# Reading an antibody interface with a DUF7674 protein

The starting design is an antibody Fv of 221 residues, set against helices and loops of a DUF7674 domain-containing protein from Pirellulaceae. The structures and binding effects described here may be plausible, but all are computed rather than measured.

Target: MIDRAEMMQAIVSSCPAFAADYDAFVAEWKDESEIPYYLALGGFAQYVISLLETADRLRLQAAFEMIERLHIEGDKYVREAATTGILESLQNTSLHSQTKPDQFLEFLRPVSLRYWRKLEEFWEKGTIITDD

Starting design: VH: QVQLTESGPGLVAPSQSLSITCTVSGFSLTSYDVHWVRQPPGKGLEWLVVIHNNGNTDYNSALKSRLSISKDNSKSQVFLKMNSLQTDDTAMYYCARGKTLDYWGQGTTLTVSS VL: DIELTQSPATLSVTPGDSVSLSCRASQSTVEFLHWYQQKSHESPRLLIKYIKYRNSGIPSRFSGSGSGTDFTLSINSVETEDFGMYFCQQSRFNPLTFGGGTKLEIK

The prefixes H: and L: mark the binder's heavy and light chains, and target residues have no prefix. Numbering is sequential along each chain.

The light chain supplies most of the contacts. In CDR-L1, L:Val30, L:Glu31 and L:Phe32 gather around Tyr38, with L:Glu31 also hydrogen-bonding to its backbone. In CDR-L2, L:Tyr50 rests on Leu39 and L:Lys52 forms a salt bridge with Glu34. Their neighbour L:Tyr53 lies against Trp29, Glu32 and Pro36 and hydrogen-bonds to the Glu34 backbone.

In CDR-L3, L:Arg92 pairs with Glu88, while L:Phe93 meets Phe122 and Trp123. The heavy chain contributes through CDR-H2, where H:His52 sits against Ser94 and H:Asn56 hydrogen-bonds to the backbone of Ser94 and His96.

## CDR-H2 and the light-chain aromatics

Step 1 makes H:Asn53Lys + H:Thr57Glu, replacing two CDR-H2 residues that have no lasting contact with the target. The predicted call against the starting design: better. This variant becomes the running best, on which the next substitutions are made.

Neither new side chain makes a lasting contact either, so the contacts do not explain the gain.

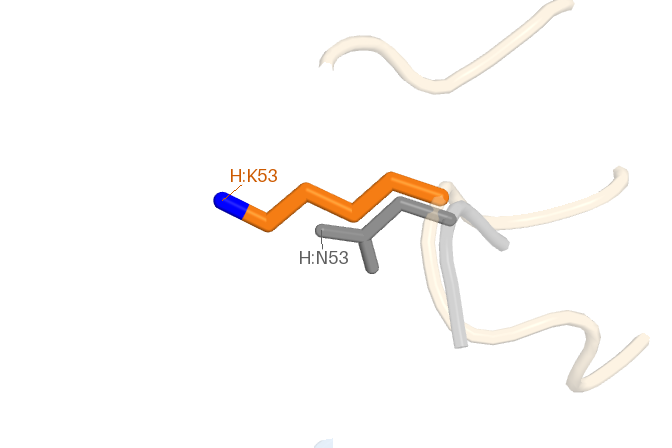
H:Asn53Lys is shown with the old side chain in gray and the new in orange; target residues, blue in close-ups, are too distant to appear here. The close-ups each come from a single predicted structure, whose polar contacts are dashed; the text follows the consensus of the predictions, so the two can differ.

Step 2 makes H:Asp58Thr + L:Phe32Met + L:Tyr53Phe. H:Asp58 grazes Ser94, L:Phe32 lies on Tyr38, and L:Tyr53 holds the patch around Trp29 and Pro36. The step yields a binder predicted to grip the target more firmly than the running best, and all three substitutions carry forward.

H:Thr58 and L:Met32 keep their predecessors' contacts. L:Phe53, lacking a hydroxyl, loses the hydrogen bond but fits against Trp29, Glu34, Ile35 and Pro36. Nearby, L:Lys49 now reaches Trp29, and L:Glu31 exchanges its bond to the Tyr38 backbone for contact with Tyr77. This repacking may outweigh the lost bonds, though no single substitution can take the credit.

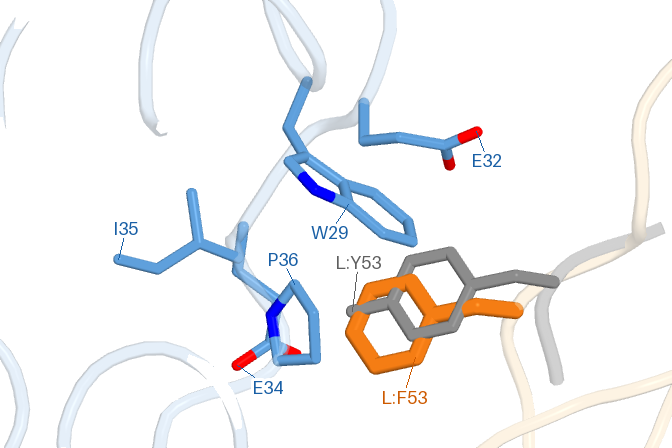
L:Tyr53Phe is shown with the target's Trp29, Glu32, Glu34, Ile35 and Pro36.

## The target surface from Trp29 to Leu39

Step 3 tries L:Val30Ile + L:Phe53Tyr. The valine contacts Tyr38, and the phenylalanine covers Trp29 and the Glu34 to Pro36 loop. The pair's status: predicted affinity greatly diminished versus the running best.

The variant cannot be placed reliably on the target, so its contacts are unknown. Just an added methylene and a hydroxyl appear to unsettle this arrangement, and both are dropped.

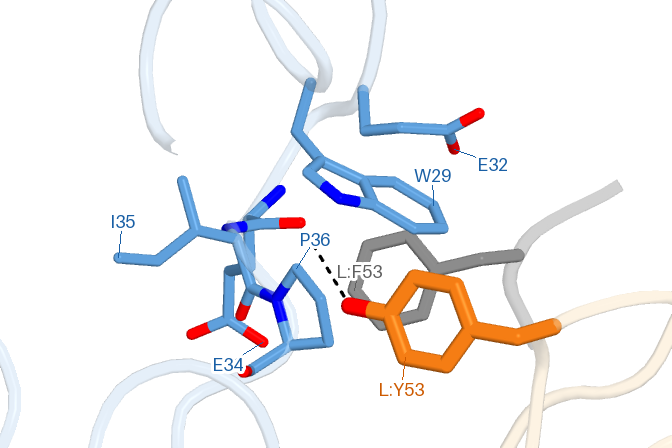
L:Phe53Tyr appears beside the target's Trp29 and loop residues Glu32, Glu34, Ile35 and Pro36.

Step 4 introduces L:Gln27Asn + L:Tyr50Asn + L:Phe53Asn. L:Gln27 only brushes Phe122, whereas L:Tyr50 presses on Pro36 and Leu39, and L:Phe53 covers the Trp29 patch. Computed against the running best, the outcome is strongly negative for binding.

No dependable bound structure emerges. Asparagine is small and polar, so putting it in place of two aromatic rings probably removes much of the surface that covers these nonpolar target residues.

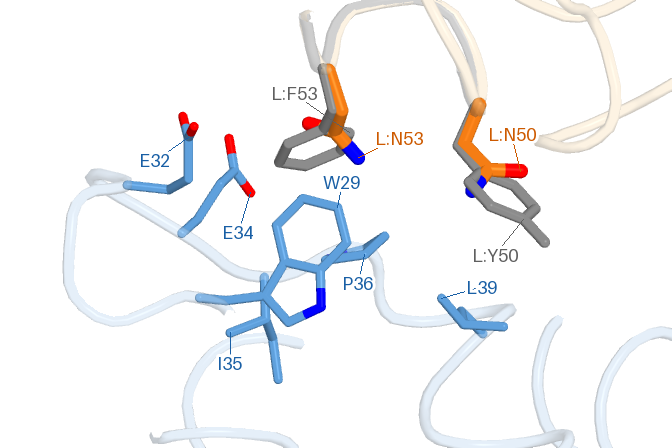
L:Phe53Asn and L:Tyr50Asn are laid onto the earlier design's pose, near the target's Trp29, Pro36 and Leu39.

Step 5 combines L:Glu31Gln + L:Lys49Arg + L:Tyr50His. L:Glu31 contacts Tyr38 and Tyr77, hydrogen-bonding to the latter; the framework residue L:Lys49 leans on Trp29; and L:Tyr50 meets Pro36 and Leu39. Compared with the running best, the combination is predicted to reduce affinity sharply.

The binding mode is again uncertain. These substitutions look conservative, but together they remove a charge, enlarge a cation and shrink a ring. A smaller, more polar residue at L:50 is a possible cause shared with step 4.

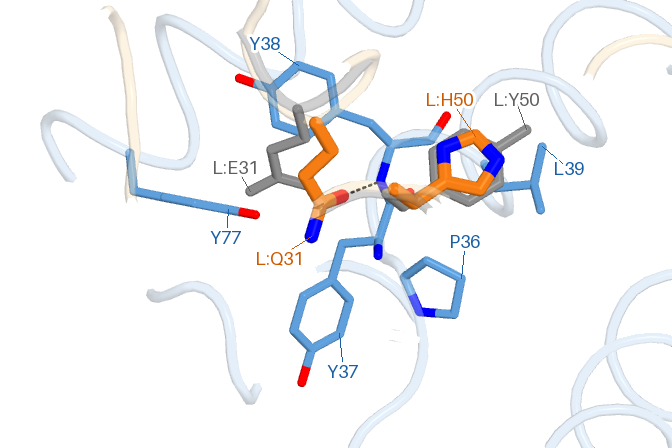
L:Glu31Gln and L:Tyr50His are drawn with the target's Pro36, Tyr37, Tyr38, Leu39 and Tyr77.

## CDR-L3 and the Phe122 patch

Step 6 makes H:Lys53Tyr + L:Gln27Trp + L:Phe93Ile. In the running best, H:Lys53 grazes Gln46, L:Gln27 grazes Phe122, and L:Phe93 sits against Phe122 and Trp123. With these substitutions, affinity is expected to decrease, and the running best stands.

H:Tyr53 gains a hydrogen bond to Gln46, L:Trp27 spreads over Phe122, Gly126 and Ile128, and L:Ile93 keeps both aromatic partners. The contacts alone do not explain the loss. Perhaps a branched aliphatic side chain matches the two rings less well than phenylalanine does.

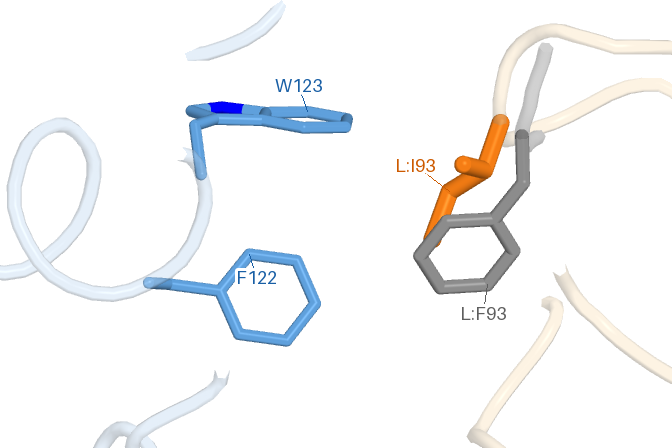
L:Phe93Ile faces the target's Phe122 and Trp123.

## CDR-L2 at Trp29, with the surrounding loops

Step 7 tries H:Lys99Arg + L:Phe53Tyr. The CDR-H3 lysine makes only glancing contact with Gln46, while the phenylalanine lies on Trp29 and the adjoining loop. The predicted call against the running best: much worse.

There is no trustworthy placement to inspect. The substitution shared with step 3 is L:Phe53Tyr, which suggests that the hydroxyl is poorly accommodated in this background.

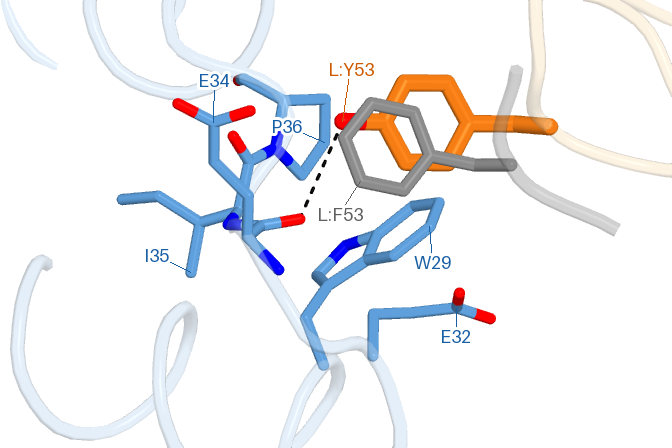
L:Phe53Tyr is viewed against the target's Trp29, Glu32, Glu34, Ile35 and Pro36.

Step 8 makes H:Thr58Ser + L:Phe53Trp, changing a light contact with Ser94 and the same ring on the Trp29 patch. It yields a binder modelled to grip far less firmly than the running best.

The new contacts cannot be assigned with confidence. Tryptophan's double ring may be too bulky for the site, although the serine could also contribute.

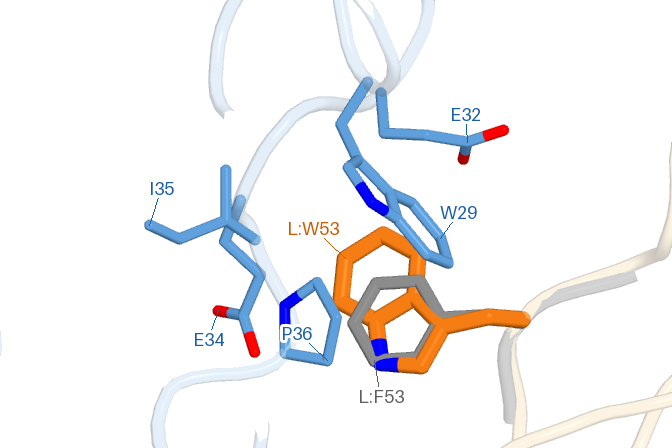
L:Phe53Trp is shown near the target's Trp29, Glu34, Ile35 and Pro36.

Step 9 tests H:Thr58Pro + L:Phe53Tyr, again replacing the threonine near Ser94 and the ring over Trp29 and Pro36. Its status: computed affinity falls far below that of the running best.

The complex has no well-defined arrangement. Proline restricts the backbone and removes an amide hydrogen, so it could distort CDR-H2, but its effect cannot be separated from the tyrosine's.

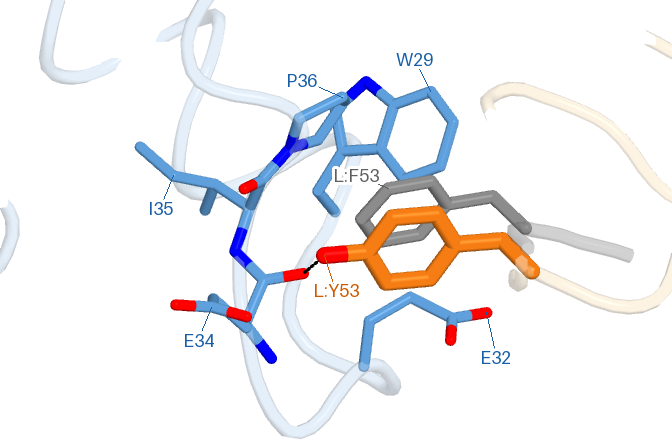
The target's Trp29, Glu32, Glu34, Ile35 and Pro36 are drawn around L:Phe53Tyr.

## CDR-L1 and CDR-L2 around Tyr38

Step 10 combines L:Thr29Val + L:Val30Ile + L:Phe53Tyr. L:Thr29 has no persistent target contact, L:Val30 touches Tyr38, and L:Phe53 occupies the Trp29 patch. Computed against the running best, the outcome is heavily negative for binding.

Once more the binder's position is unresolved. This is step 3 with L:Thr29Val added, and the addition does not rescue it.

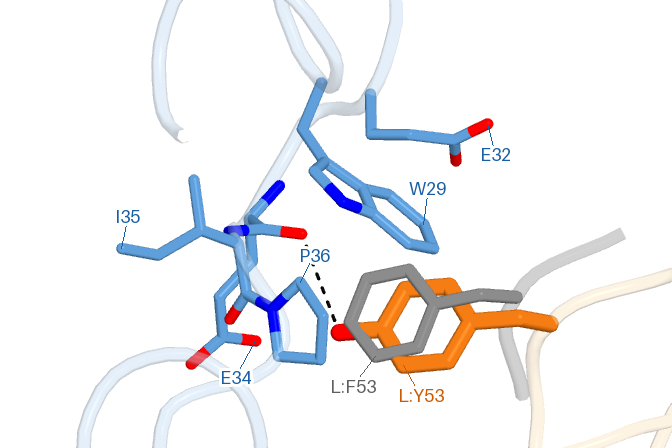
L:Phe53Tyr is pictured with the target's Trp29, Glu34, Ile35 and Pro36.

Step 11 makes L:Glu31Ile + L:Phe53Tyr. The glutamate lies against Tyr38 and Tyr77 and hydrogen-bonds to Tyr77, while the phenylalanine covers Trp29 and Glu34 to Pro36. Compared with the running best, the pair is predicted to enhance affinity, and both substitutions are kept.

The binder shifts on the target. L:Ile31 nestles against Tyr38 and Leu39, and L:Lys49 leaves Trp29. L:Tyr53 recovers its starting contacts with Trp29, Glu32 and Pro36, along with the bond to the Glu34 backbone.

Isoleucine plausibly suits the nonpolar surface of Tyr38 and Leu39 better than a carboxylate, and the shift may give the tyrosine hydroxyl room. Since L:Phe53Tyr also appears in steps 3, 7, 9 and 10, its value seems to depend on its neighbours.

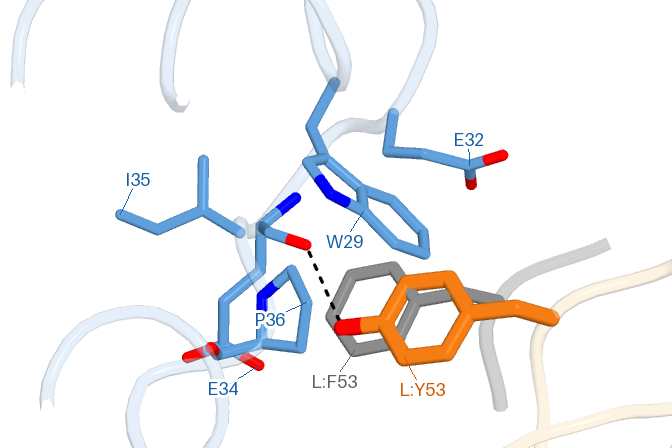
L:Phe53Tyr is displayed alongside the target's Trp29, Glu32, Glu34, Ile35 and Pro36.

Step 12 introduces H:Thr58Asp + L:Val30Ile. The threonine skims Ser94, and the valine rests on Tyr38. With this pair, predicted affinity increases, and the variant becomes the running best.

H:Asp58, the starting residue restored, still only skims Ser94. L:Ile30 keeps Tyr38 and also reaches Thr84, so fuller packing is a possible reason for the gain. The same isoleucine features in steps 3 and 10, where L:31 is still glutamate, again suggesting that background matters.

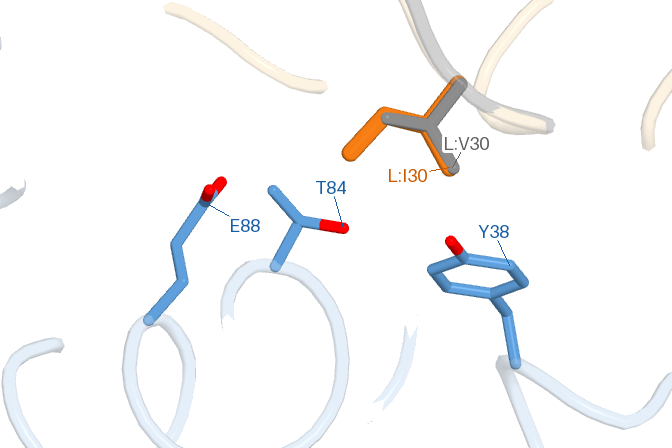
L:Val30Ile is shown with the target's Tyr38, Thr84 and Glu88.

Step 13 tries H:Asp58Tyr + L:Tyr53Arg. The aspartate is in marginal contact with Ser94; the tyrosine engages Trp29, Glu32, Pro36 and the Glu34 backbone. The predicted call against the running best: far worse.

No reliable complex is available to explain it. Arginine might seem suited to the nearby glutamates, but it probably cannot reproduce the ring's fit on Trp29 and Pro36. Added bulk at H:58 may also hurt.

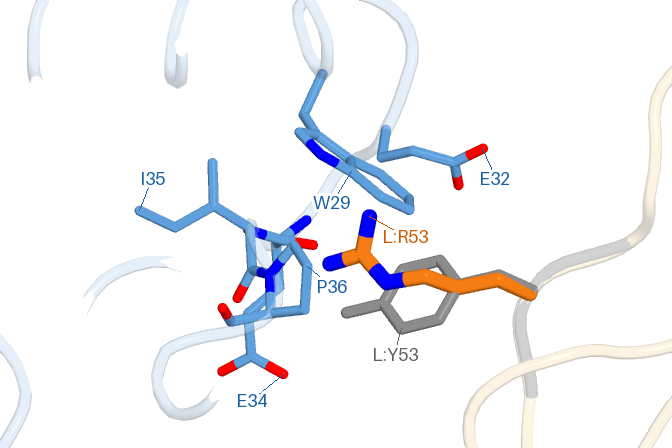
L:Tyr53Arg is laid onto the earlier design's pose, beside the target's Trp29, Glu32, Glu34, Ile35 and Pro36.

Step 14 makes L:Thr29Val + L:Met32Phe, at two positions that lack stable target contacts in the running best. It yields a binder expected to grip more firmly, and both substitutions carry forward.

L:Val29 still has no stable contact, and the restored L:Phe32 only brushes Tyr38 and Leu39. Such slight contact explains little, though the pair might help support the shape of CDR-L1.

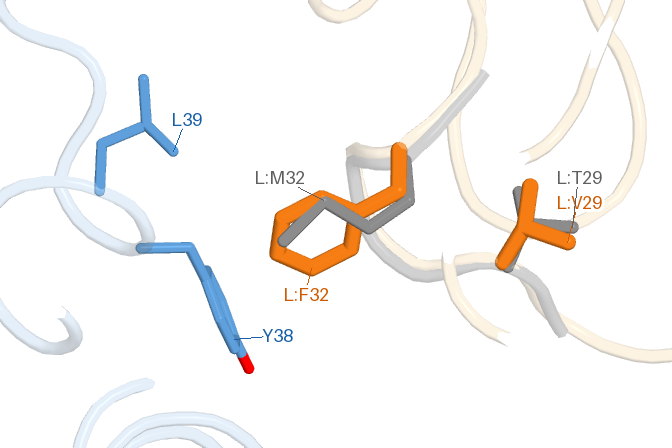
L:Met32Phe and L:Thr29Val appear with the target's Tyr38 and Leu39.

## Position L:30 and the aromatic contacts

Step 15 tests L:Ile30Val + L:Phe93Trp. The isoleucine lies on Tyr38, and the phenylalanine meets both Phe122 and Trp123. The pair's status: modelled affinity greatly diminished versus the running best.

L:Val30 keeps Tyr38, but L:Trp93 retains only Phe122. Elsewhere, L:Ile31 loses Leu39, while H:Asn56 gains packing against Ser94. The lost nonpolar contacts are a likely cause, and either substitution could be responsible. Notice that a larger ring need not reach more of the target.

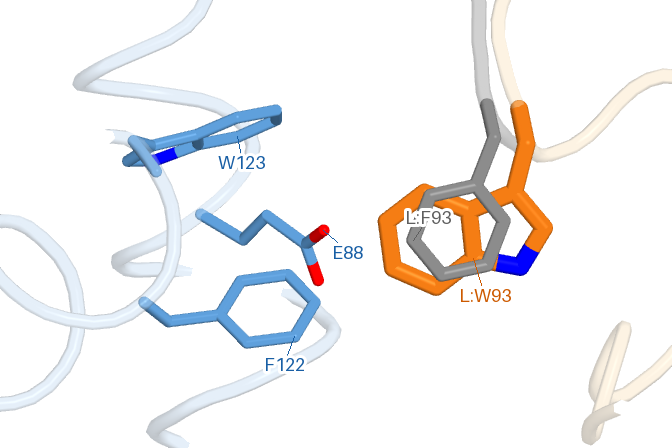
L:Phe93Trp is drawn with the target's Glu88, Phe122 and Trp123.

Step 16 makes L:Ile30Gln + L:Tyr50Trp, replacing residues that sit on Tyr38 and Leu39 respectively. Computed against the running best, the outcome is strongly negative for binding, and neither is kept.

The bound geometry is uncertain. Glutamine puts a polar amide at a packing position, and tryptophan may crowd the space beside Leu39.

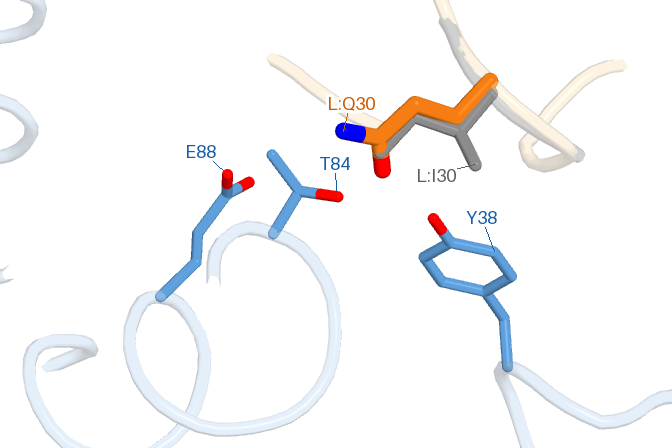
L:Ile30Gln is laid onto the earlier design's pose, near the target's Tyr38, Thr84 and Glu88.

## The whole interface

The best design overall comes from step 14. It is predicted to bind far better than the start, and its interface is modelled with confidence. It carries H:Asn53Lys + H:Thr57Glu + L:Thr29Val + L:Val30Ile + L:Glu31Ile, all three substitutions from step 2 having reverted.

Final design: VH: QVQLTESGPGLVAPSQSLSITCTVSGFSLTSYDVHWVRQPPGKGLEWLVVIHKNGNEDYNSALKSRLSISKDNSKSQVFLKMNSLQTDDTAMYYCARGKTLDYWGQGTTLTVSS VL: DIELTQSPATLSVTPGDSVSLSCRASQSVIIFLHWYQQKSHESPRLLIKYIKYRNSGIPSRFSGSGSGTDFTLSINSVETEDFGMYFCQQSRFNPLTFGGGTKLEIK

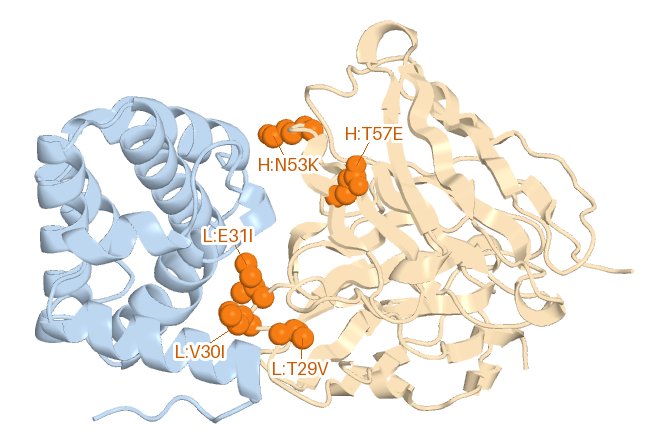
The final complex is shown with the target in pale blue, the binder in pale orange, and side chains that differ from the start as orange spheres.

The predictions favor a binder that covers Tyr38 and Leu39 with isoleucines at L:30 and L:31 and a tyrosine at L:50. At L:53 they favor a single aromatic ring against Trp29 and Pro36; alongside L:Ile31, tyrosine serves and also bonds to the Glu34 backbone. Phenylalanine at L:93 is the preferred partner for Phe122 and Trp123.

Polar contacts complete the modelled interface. L:Lys52 and L:Arg92 supply positive charges for Glu34 and Glu88. H:His52 rests on Ser94, H:Asn54 and H:Asn56 hydrogen-bond to its backbone, and H:Asn56 also bonds to that of His96. No step varies these positions, so their importance is inferred from structure alone.

The predictions disfavor variants that put polar residues at L:30, L:50 or L:53 in place of the existing packing side chains, or tryptophan at L:50, L:53 or L:93. Because every step combines substitutions, these are tendencies rather than isolated effects. Together they favor closely fitted nonpolar and aromatic side chains, each chosen with its neighbours in mind.